# A nanobody against the Desulfatibacillum lumazine-binding protein

The starting design was a nanobody (VHH) that met its target, the lumazine-binding protein from Desulfatibacillum, mainly through CDR3. Nothing was measured in a lab: every structure and outcome here was computed.

Target sequence: MADNAQDLEMIKETVQNYFDGMYYGDVARLEKAFHAEAFLFGHFHGKFSHMPASGFFKMVASAPSLESKGEPFDMEILTIDVTGQVAAVKVRDVYMKMQFFDYLSLAKVDGEWKIVNKTYHHD

Starting design: QVQLVESGGGSVQAGGSLRLSCVASGDTSSLKVMGWFRQAPGKEREGVAALRTRSGSTYYADSVKGRFTVSLDNAKNTVYLQMNSLKPEDTALYYCAASSYGLSLEAPARLWGYWGQGTQVTVSA

A model of the two together, with the target as the first chain:
Amino acid sequence: MADNAQDLEMIKETVQNYFDGMYYGDVARLEKAFHAEAFLFGHFHGKFSHMPASGFFKMVASAPSLESKGEPFDMEILTIDVTGQVAAVKVRDVYMKMQFFDYLSLAKVDGEWKIVNKTYHHD
Amino acid sequence: QVQLVESGGGSVQAGGSLRLSCVASGDTSSLKVMGWFRQAPGKEREGVAALRTRSGSTYYADSVKGRFTVSLDNAKNTVYLQMNSLKPEDTALYYCAASSYGLSLEAPARLWGYWGQGTQVTVSA
């Protein structure tokens, strides 16, 4: 029974907060989307890197937002796979003029769906 | 909170054209993507074309690329699907769909929150 409509709606909302946080440079939305202990791992400019979510929030806050630069909103969910209180979500987003593919791991914690890990690749 | 109503379906011979319309009403300012799905008998509903409402970017299934064009008239809250060079395999019930979330055309149909009732397109050989 992977068809809990409420869970799917909450996951979409969490992922949309992640997208909006990046697009508007809105750390509060990012904090709402990510678990406080979340980590990010991925490849950036050919180098494997990792950071806690708080480091990602600082990076987002340190530059003008995509919205302020007039960039188009170009971020979308590709798949959601839910099992019980955990989920995997694949997304595509354009950030810093690069196309990223993210694999987001989510868990339901205290009634809320939170991103606990992001792995990423950019073209 | 969003209602979608399709029109423009019908029967044509192969090689013909049709234009589908979908009028959106209600809280349409929240929509991030609008598009078209289709379902042939015995098959699952599949994405055909989508348009991101903010950027205007368009996306198409490989099977219709170059033949179909999706467009949006913001003043009328109406999304169109222009279907040219129609083939018998395009025969299906066509649905307008929309979401308040950024969804890929390839995302499973059940993730899309708003649906019309469908309009039939039949293409005879």
């Amino acid at each position: 029974m992977a068809d809990n409509a409420q869970d799917l709606e909450m996951i979409k909302e969490t992922v949309q907060n992640y997208f909006d946080g990046m697009y508007y440079g809105d750390v509060a939305r990012l904090e709402k989307a990510f678990h406080a202990e979340a980590f990010l791992f991925g490849h950036f400019h050919g180098k494997f890197s990792h950071m806690p979510a708080s480091g990602f929030f600082k990076m987002v806050a340190s530059a003008p937002s995509l919205e302020s630069k007039g960039e188009p909103f170009d971020m979308e969910i590709l798949t959601i796979d839910v099992t019980g209180q955990v989920a995997a979500v694949k997304v595509r987003d354009v950030y810093m003029k690069m196309q990223f593919f993210d694999y987001l791991s989510l868990a339901k914690v205290d009634g809320e769906w939170k991103i606990v890990n992001k792995t990423y690749h950019h073209d | 909170q969003v209602q979608l109503v399709e029109s423009g379906g019908g029967s044509v011979q192969a090689g013909g054209s049709l234009r589908l319309s979908c009028v959106a009403s209600g809280d349409t300012s929240s929509l991030k993507v609008m598009g078209w799905f289709r379902q042939a008998p015995g098959k699952e509903r599949e994405g055909v074309a989508a348009l991101r409402t903010r950027s205007g970017s368009t996306y198409y299934a490989d099977s219709v690329k170059g033949r179909f064009t999706v467009s949006l008239d913001n003043a009328k809250n109406t999304v169109y699907l222009q279907m040219n060079s129609l083939k018998p395999e395009d025969t299906a019930l066509y649905y307008c769909a929309a979401s308040s979330y950024g969804l890929s055309l390839e995302a499973p149909a059940r993730l899309w929150g708003y649906w019309g009732q469908g309009t039939q397109v039949t293409v005879s050989a």

Residues are numbered sequentially along each chain, without an antibody numbering scheme. In CDR3, the binder's G102 and S104 made backbone hydrogen bonds with I77, on the edge of a target strand, and L103 rested on that same residue. Binder Y101 lay along a target helix, over E9, K12, E13 and Q16, while binder L111 reached target L8, K12 and I80. From the other loops, binder K32 touched target Q16, R52 formed a salt bridge with target E76, and R54 hydrogen-bonded to target Y24.

Each mutant was made from, and compared with, the working design, meaning the best one up to that point.

## CDR3 and the edge of the target strand

Per the model, R110E probably lowered affinity for the target, and it was not kept. R110, in CDR3, had no consistent target contact, yet with glutamate there the nanobody could not be placed reliably. The contacts did not explain this, though adding negative charge near an acidic target may have contributed.

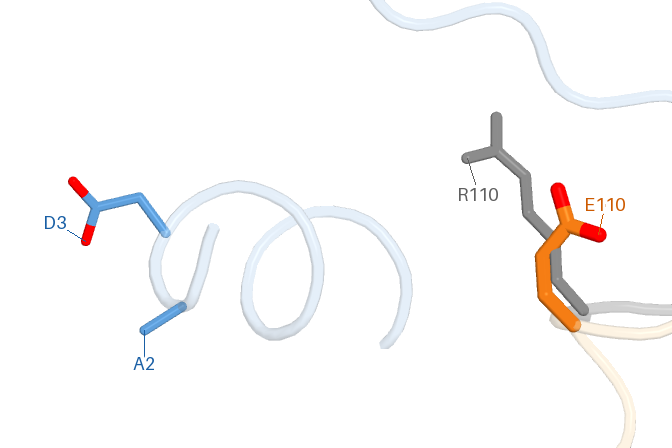
R110E with target A2 and D3; in close-ups the old side chain is gray, the new one orange and target residues blue. Throughout, dashed lines are the polar contacts of just the one model drawn; the text goes by what most predictions agree on, which may be fewer bonds.

What G102N produced was much tighter predicted binding, and this mutant became the working design. Glycine had offered only backbone hydrogen bonds, to target Q16 and I77. Asparagine kept these, added a side-chain hydrogen bond to Q16 and settled against target F19 and F73. It probably filled space that glycine had left empty between helix and strand.

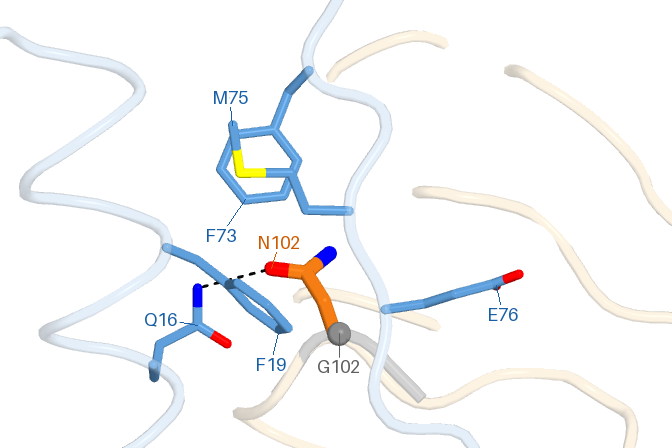
G102N among target Q16, F19, F73, M75 and E76.

S104R was predicted to be very unfavorable for binding and was dropped. Serine had nestled against target E76 and L78 while its backbone paired with I77. With arginine, the model found no convincing arrangement. A long, charged side chain may not fit where the backbones run so close, even with a glutamate nearby.

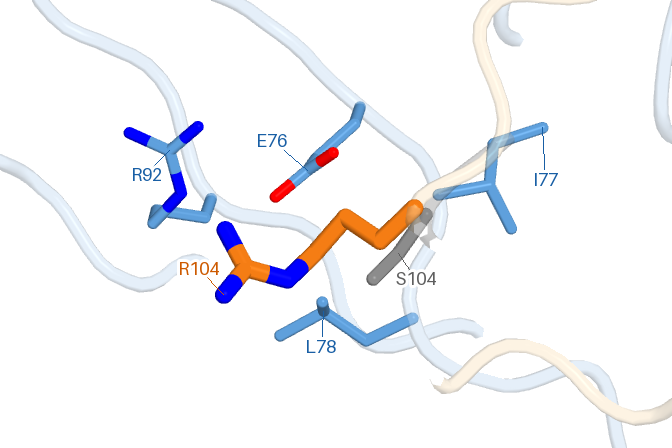
S104R laid onto the earlier design's pose, with target E76, I77, L78 and R92.

## Around target Q16 and along the strand

For the K32Y variant, predicted affinity fell relative to the working design, so lysine stayed. The tyrosine in CDR1 still touched target Q16, but binder Y101 lost its own contact with that residue. The ring may have disturbed the way CDR3 lay on the helix.

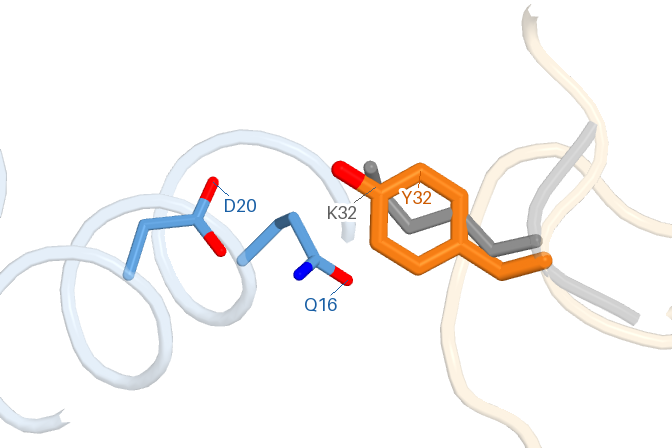
K32Y beside target Q16 and D20.

For N102E, R110E and L111F together, predicted binding was lower, and none was retained. E102 kept the backbone bonds and the contacts with target F19 and F73, but not the side-chain bond to Q16. E110 gave up a salt bridge that R110 now made with target D3, while F111 added target T79 to leucine's contacts. Elsewhere, binder R54 gained target D20 and F73, and binder K32 and Y101 came off Q16. The loss could not be assigned to any one change.

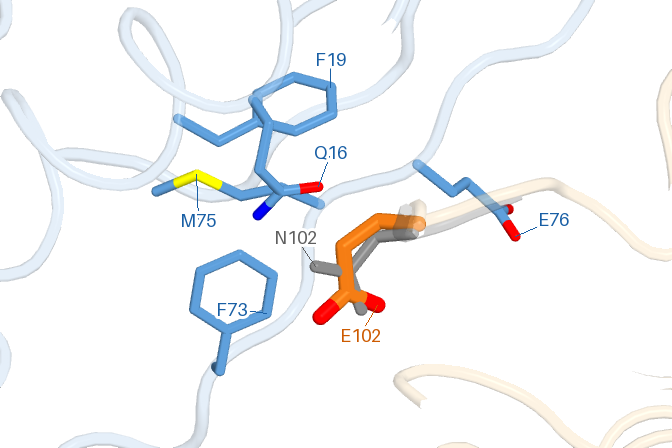
N102E with target Q16, F19, F73, M75 and E76.

According to the model, A107Q probably cut affinity sharply, and it was discarded. The CDR3 alanine had only grazed target I77 and L78, but glutamine left the complex without a dependable placement. A polar amide may be poorly suited to this hydrophobic part of the strand.

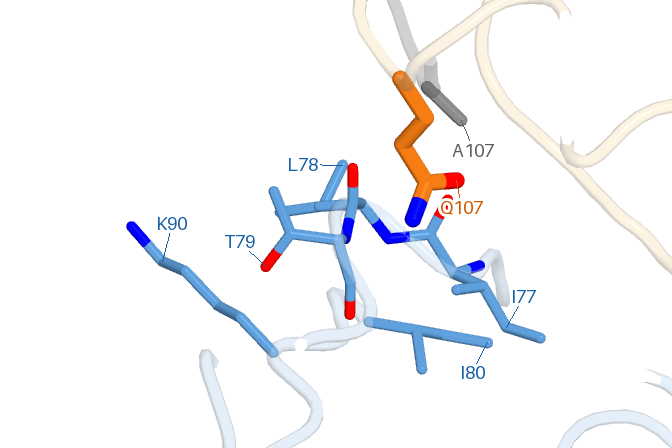
A107Q superimposed on the earlier design's pose, near target I77, L78, T79, I80 and K90.

K32T resulted in weaker predicted binding and was set aside. The shorter threonine no longer reached target Q16, and binder Y101 lost that contact too. Since tyrosine at position 32 had the same effect on Y101, lysine may have helped hold CDR3 against the helix.

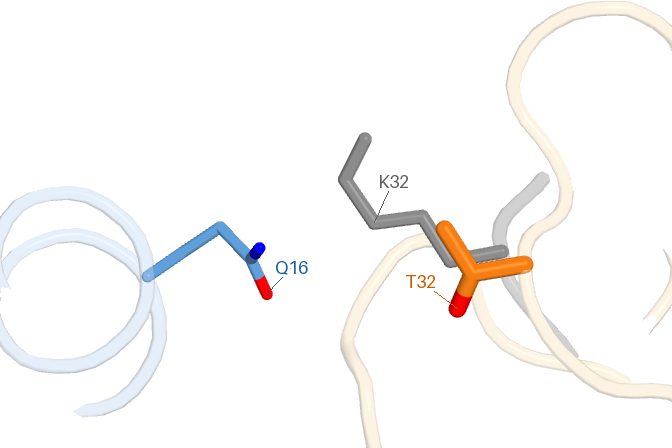
K32T next to target Q16.

Y101W was strongly unfavorable for binding in the model, so tyrosine remained. Tryptophan made the same hydrogen bond to target E9 and covered K12, E13 and Q16, and binder P108 gained a contact with target T79. However, binder N102 lost its backbone bond to Q16. The larger ring may have shifted the loop, but these modest differences did not account for so large a drop.

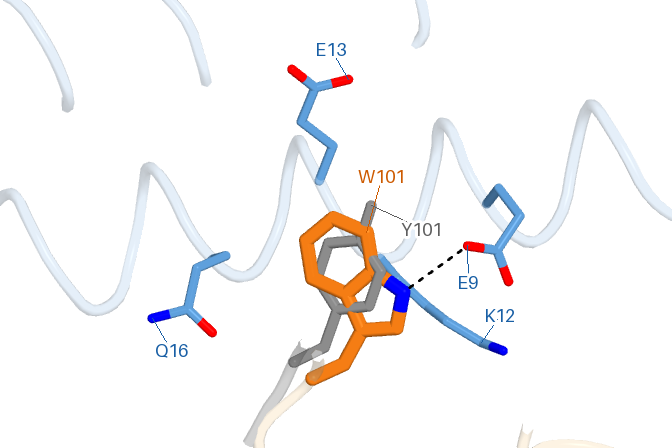
Y101W against target E9, K12, E13 and Q16.

For the N102D variant, computed affinity fell steeply, and asparagine was retained. N102 had bonded to target Q16 and I77 and rested on F19 and F73, whereas the mutant had no well-defined binding position. Aspartate is nearly the same shape, but it is charged and its side chain cannot donate a hydrogen bond. Placing that charge beside two aromatic rings was probably costly.

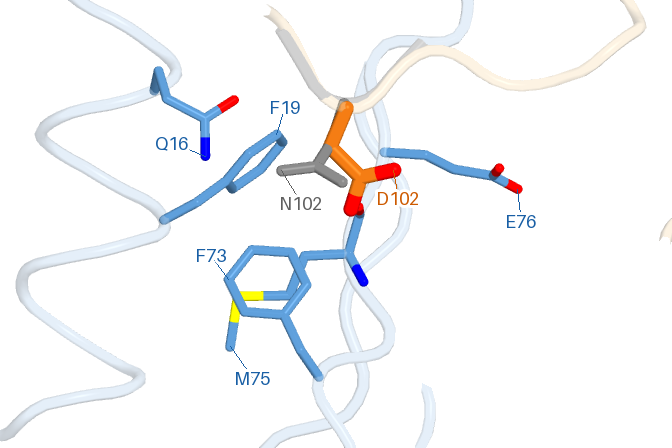
N102D laid onto the earlier design's pose, with target Q16, F19, F73, M75 and E76.

For the combination of R54Y, S100T and L103Y, modelled binding was far lower, and all three were dropped. R54 in CDR2 had hydrogen-bonded to target Y24, L103 had rested on target I77, and S100 had no regular partner. The mutant could not be positioned with confidence. Crowding by Y103 was one possibility, but the changes were not tested separately.

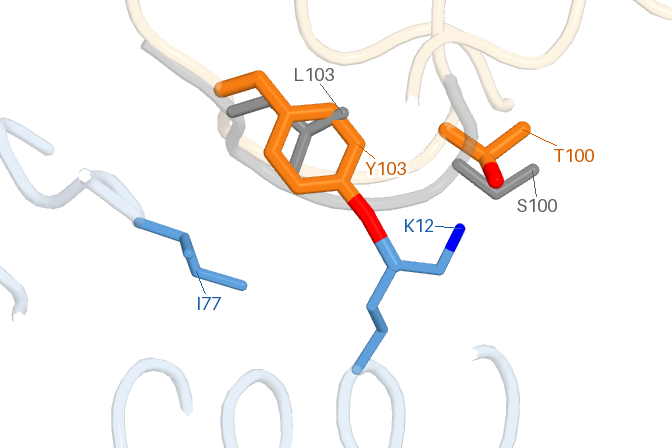
L103Y and S100T with target K12 and I77.

Per the model, A107L probably did not alter affinity, and the working design kept alanine. Leucine turned a glancing touch into a real contact with target I77, and binder L103 picked up target K12. Meanwhile binder K32 left target Q16 and binder S104 left target E76. The tolerance of leucine suggested that glutamine's problem here had been polarity more than size.

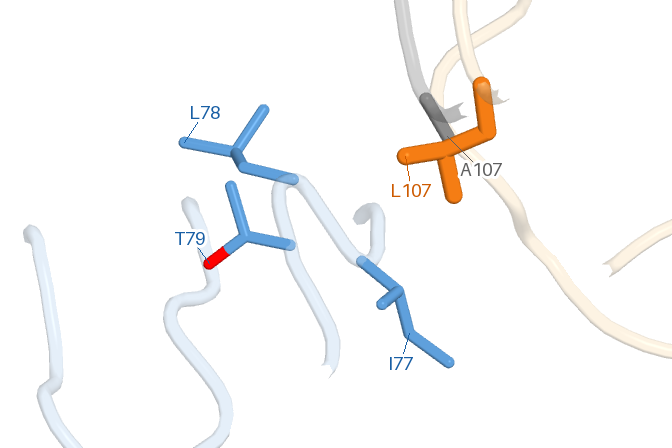
A107L beside target I77, L78 and T79.

## CDR3 between the charged helix and the strand

What S99D produced was tighter predicted binding, and it was carried into the working design. Serine had made no lasting contact, whereas aspartate formed a salt bridge with target K12. That pairing probably outweighed the like charge of nearby target E9. Binder Y101 also gained a hydrogen bond to target E13 and binder P108 met target T79, although binder N102 lost its backbone bond to Q16 and its contact with F19.

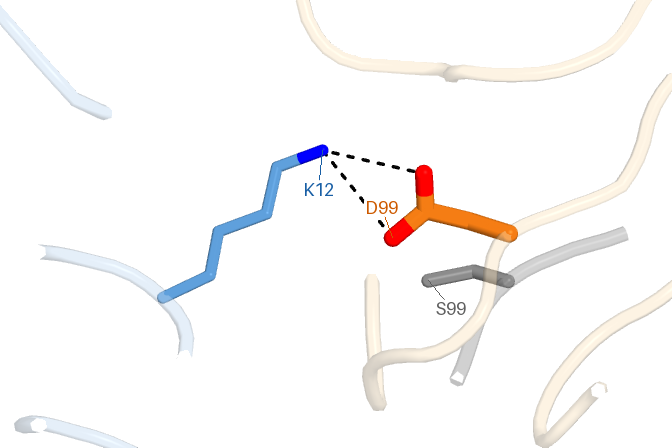
S99D with target K12.

P108S was predicted to be unfavorable for binding and was not adopted. Proline had leaned on target T79, and serine found no stable partner. Binder L111 also left T79, and Y101 lost its bond to target E13. Binder N102 regained its backbone bond to target Q16 and R110 paired with target D3, but in this setting those gains apparently did not compensate.

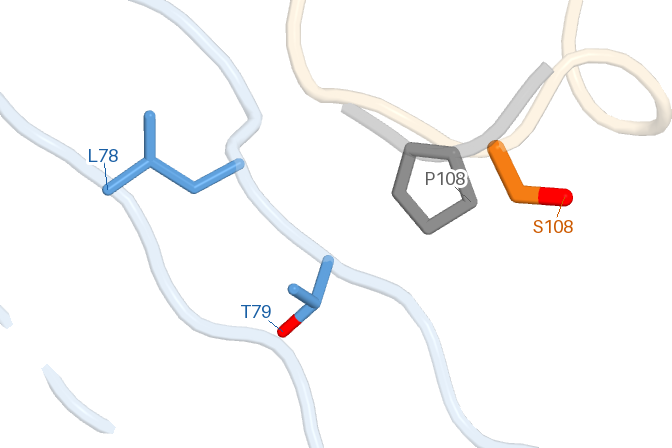
P108S near target L78 and T79.

For the N102Y variant, predicted affinity stayed about level, so asparagine remained. Tyrosine rested on target Q16 instead of hydrogen-bonding to it, and kept both the F73 contact and the backbone pairing with I77. Binder K32 lost touch with Q16. The position seemed to need an uncharged side chain that filled the space, more than one particular hydrogen bond.

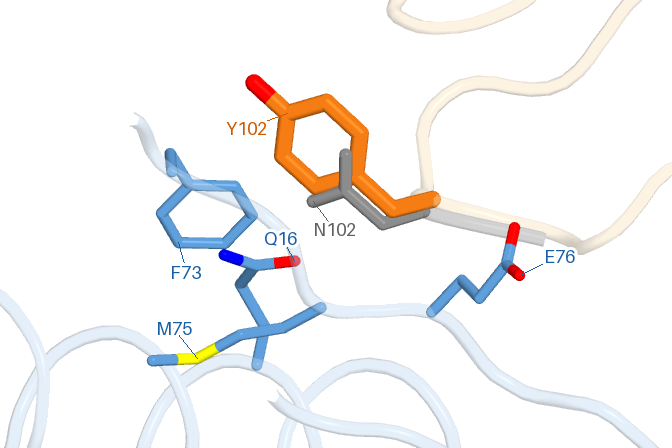
N102Y among target Q16, F73, M75 and E76.

For L103I, computed binding was essentially steady, and leucine was kept. Isoleucine stayed on target I77 and also reached K12. Binder A107 gained target L78, while Y101 lost its bond to target E13. Either of these similar aliphatic side chains appeared able to cover I77.

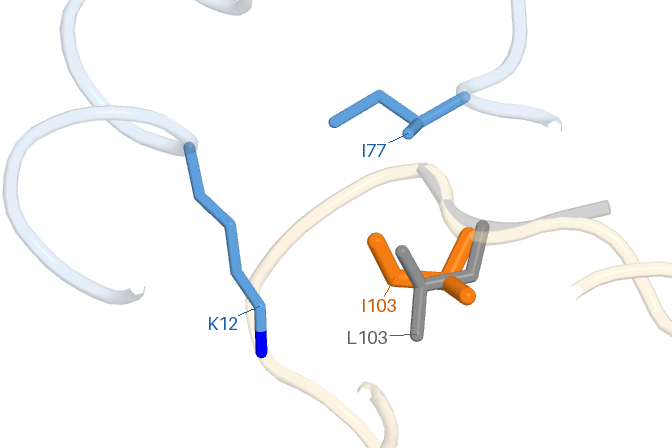
L103I with target K12 and I77.

By the model's estimate, K32T, R52N and G113E together probably lowered affinity, and none was carried forward. T32 lost target Q16, and N52 gave up the salt bridge with target E76. In CDR3, G113 had only brushed target K12, and E113 brought a negative charge close to target E9. Binder Y101 also lost its bond to E13. Each change had a plausible cost, but their shares could not be separated.

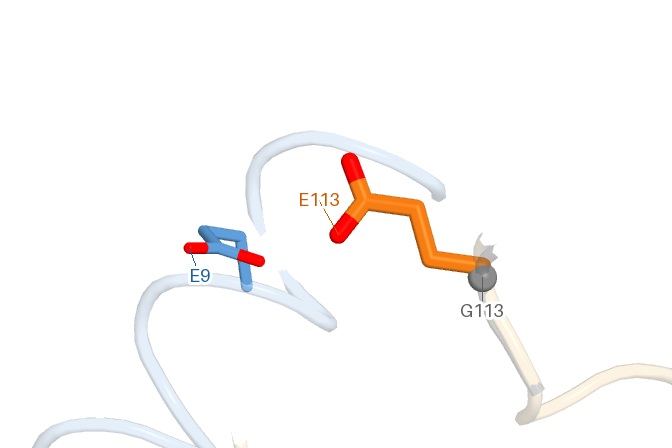
G113E near target E9.

Y101F left predicted binding roughly unaltered, and tyrosine stayed. Phenylalanine covered target K12, E13 and Q16 as before, without the hydrogen bond to E13. Taken with the tryptophan mutant, this suggested that the fit of a single ring mattered more than the hydroxyl.

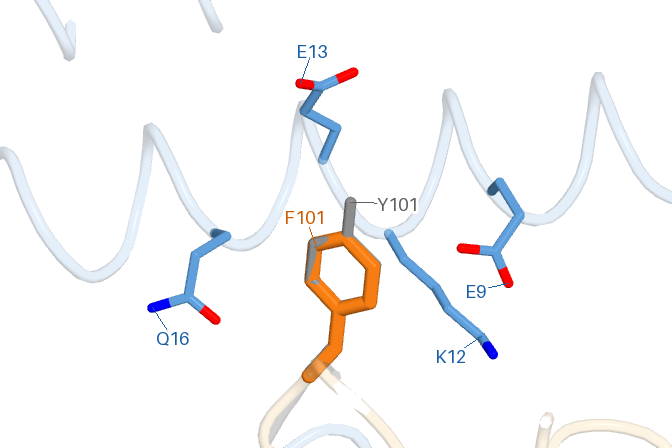
Y101F over target E9, K12, E13 and Q16.

E106R, P108S and R110E together were favorable for predicted binding and entered the working design. At these CDR3 positions, R106 lost glutamate's faint touch on target L78, and S108 lost target T79. E110 only skimmed target L8, whereas R110 had bonded to the backbone of target I80 and paired with D81. Binder N102 recovered its backbone bond to target Q16 and its contact with F19, while K32 left Q16 and Y101 lost its E13 bond.

The loop may have reseated, but the contacts did not clearly explain the gain. P108S and R110E had each lowered predicted binding when made alone in earlier designs, and E106R was never tried alone, so the credit belonged to the combination.

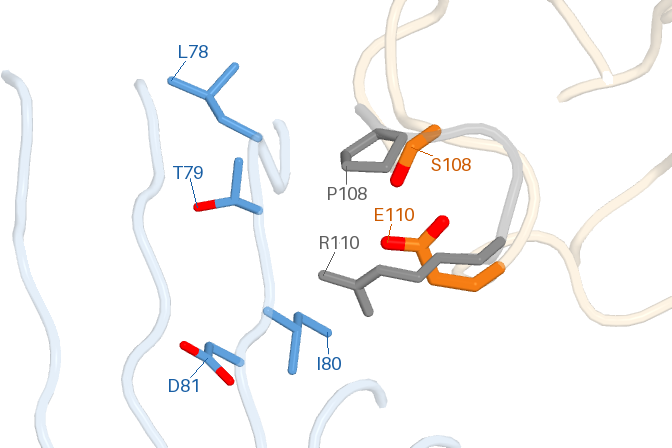
R110E and P108S with target L78, T79, I80 and D81.

## The whole interface

The best design carried S99D, G102N, E106R, P108S and R110E. It was predicted to bind far better than the starting design, with a confidently modelled interface.

Final design: QVQLVESGGGSVQAGGSLRLSCVASGDTSSLKVMGWFRQAPGKEREGVAALRTRSGSTYYADSVKGRFTVSLDNAKNTVYLQMNSLKPEDTALYYCAADSYNLSLRASAELWGYWGQGTQVTVSA

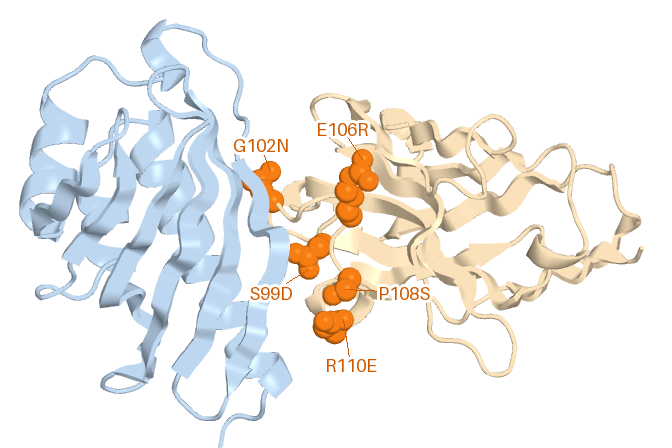
The final complex, with the target pale blue, the binder pale orange and side chains that differ from the start as orange spheres.

The predictions favored a CDR3 that paired its backbone with target I77 through positions 102 and 104. Position 102 suited an uncharged side chain against target Q16 and F73: asparagine gave the large gain, and tyrosine roughly matched it. Serine was preferred to arginine at 104, while 103 accepted leucine or isoleucine over target I77.

On the target helix, the model favored tyrosine or phenylalanine at binder position 101 and an aspartate at 99 to meet target K12. Binder L111 linked helix and strand through target L8, K12, T79 and I80, and binder R52 kept its salt bridge with target E76, though neither was changed alone. Lysine at 32 was preferred to tyrosine or threonine, even though its own contact was absent at the end.

The predictions argued most strongly against tryptophan at 101, aspartate at 102, arginine at 104 and glutamine at 107, where alanine or leucine served. They supported the changes at 106, 108 and 110 only as a set.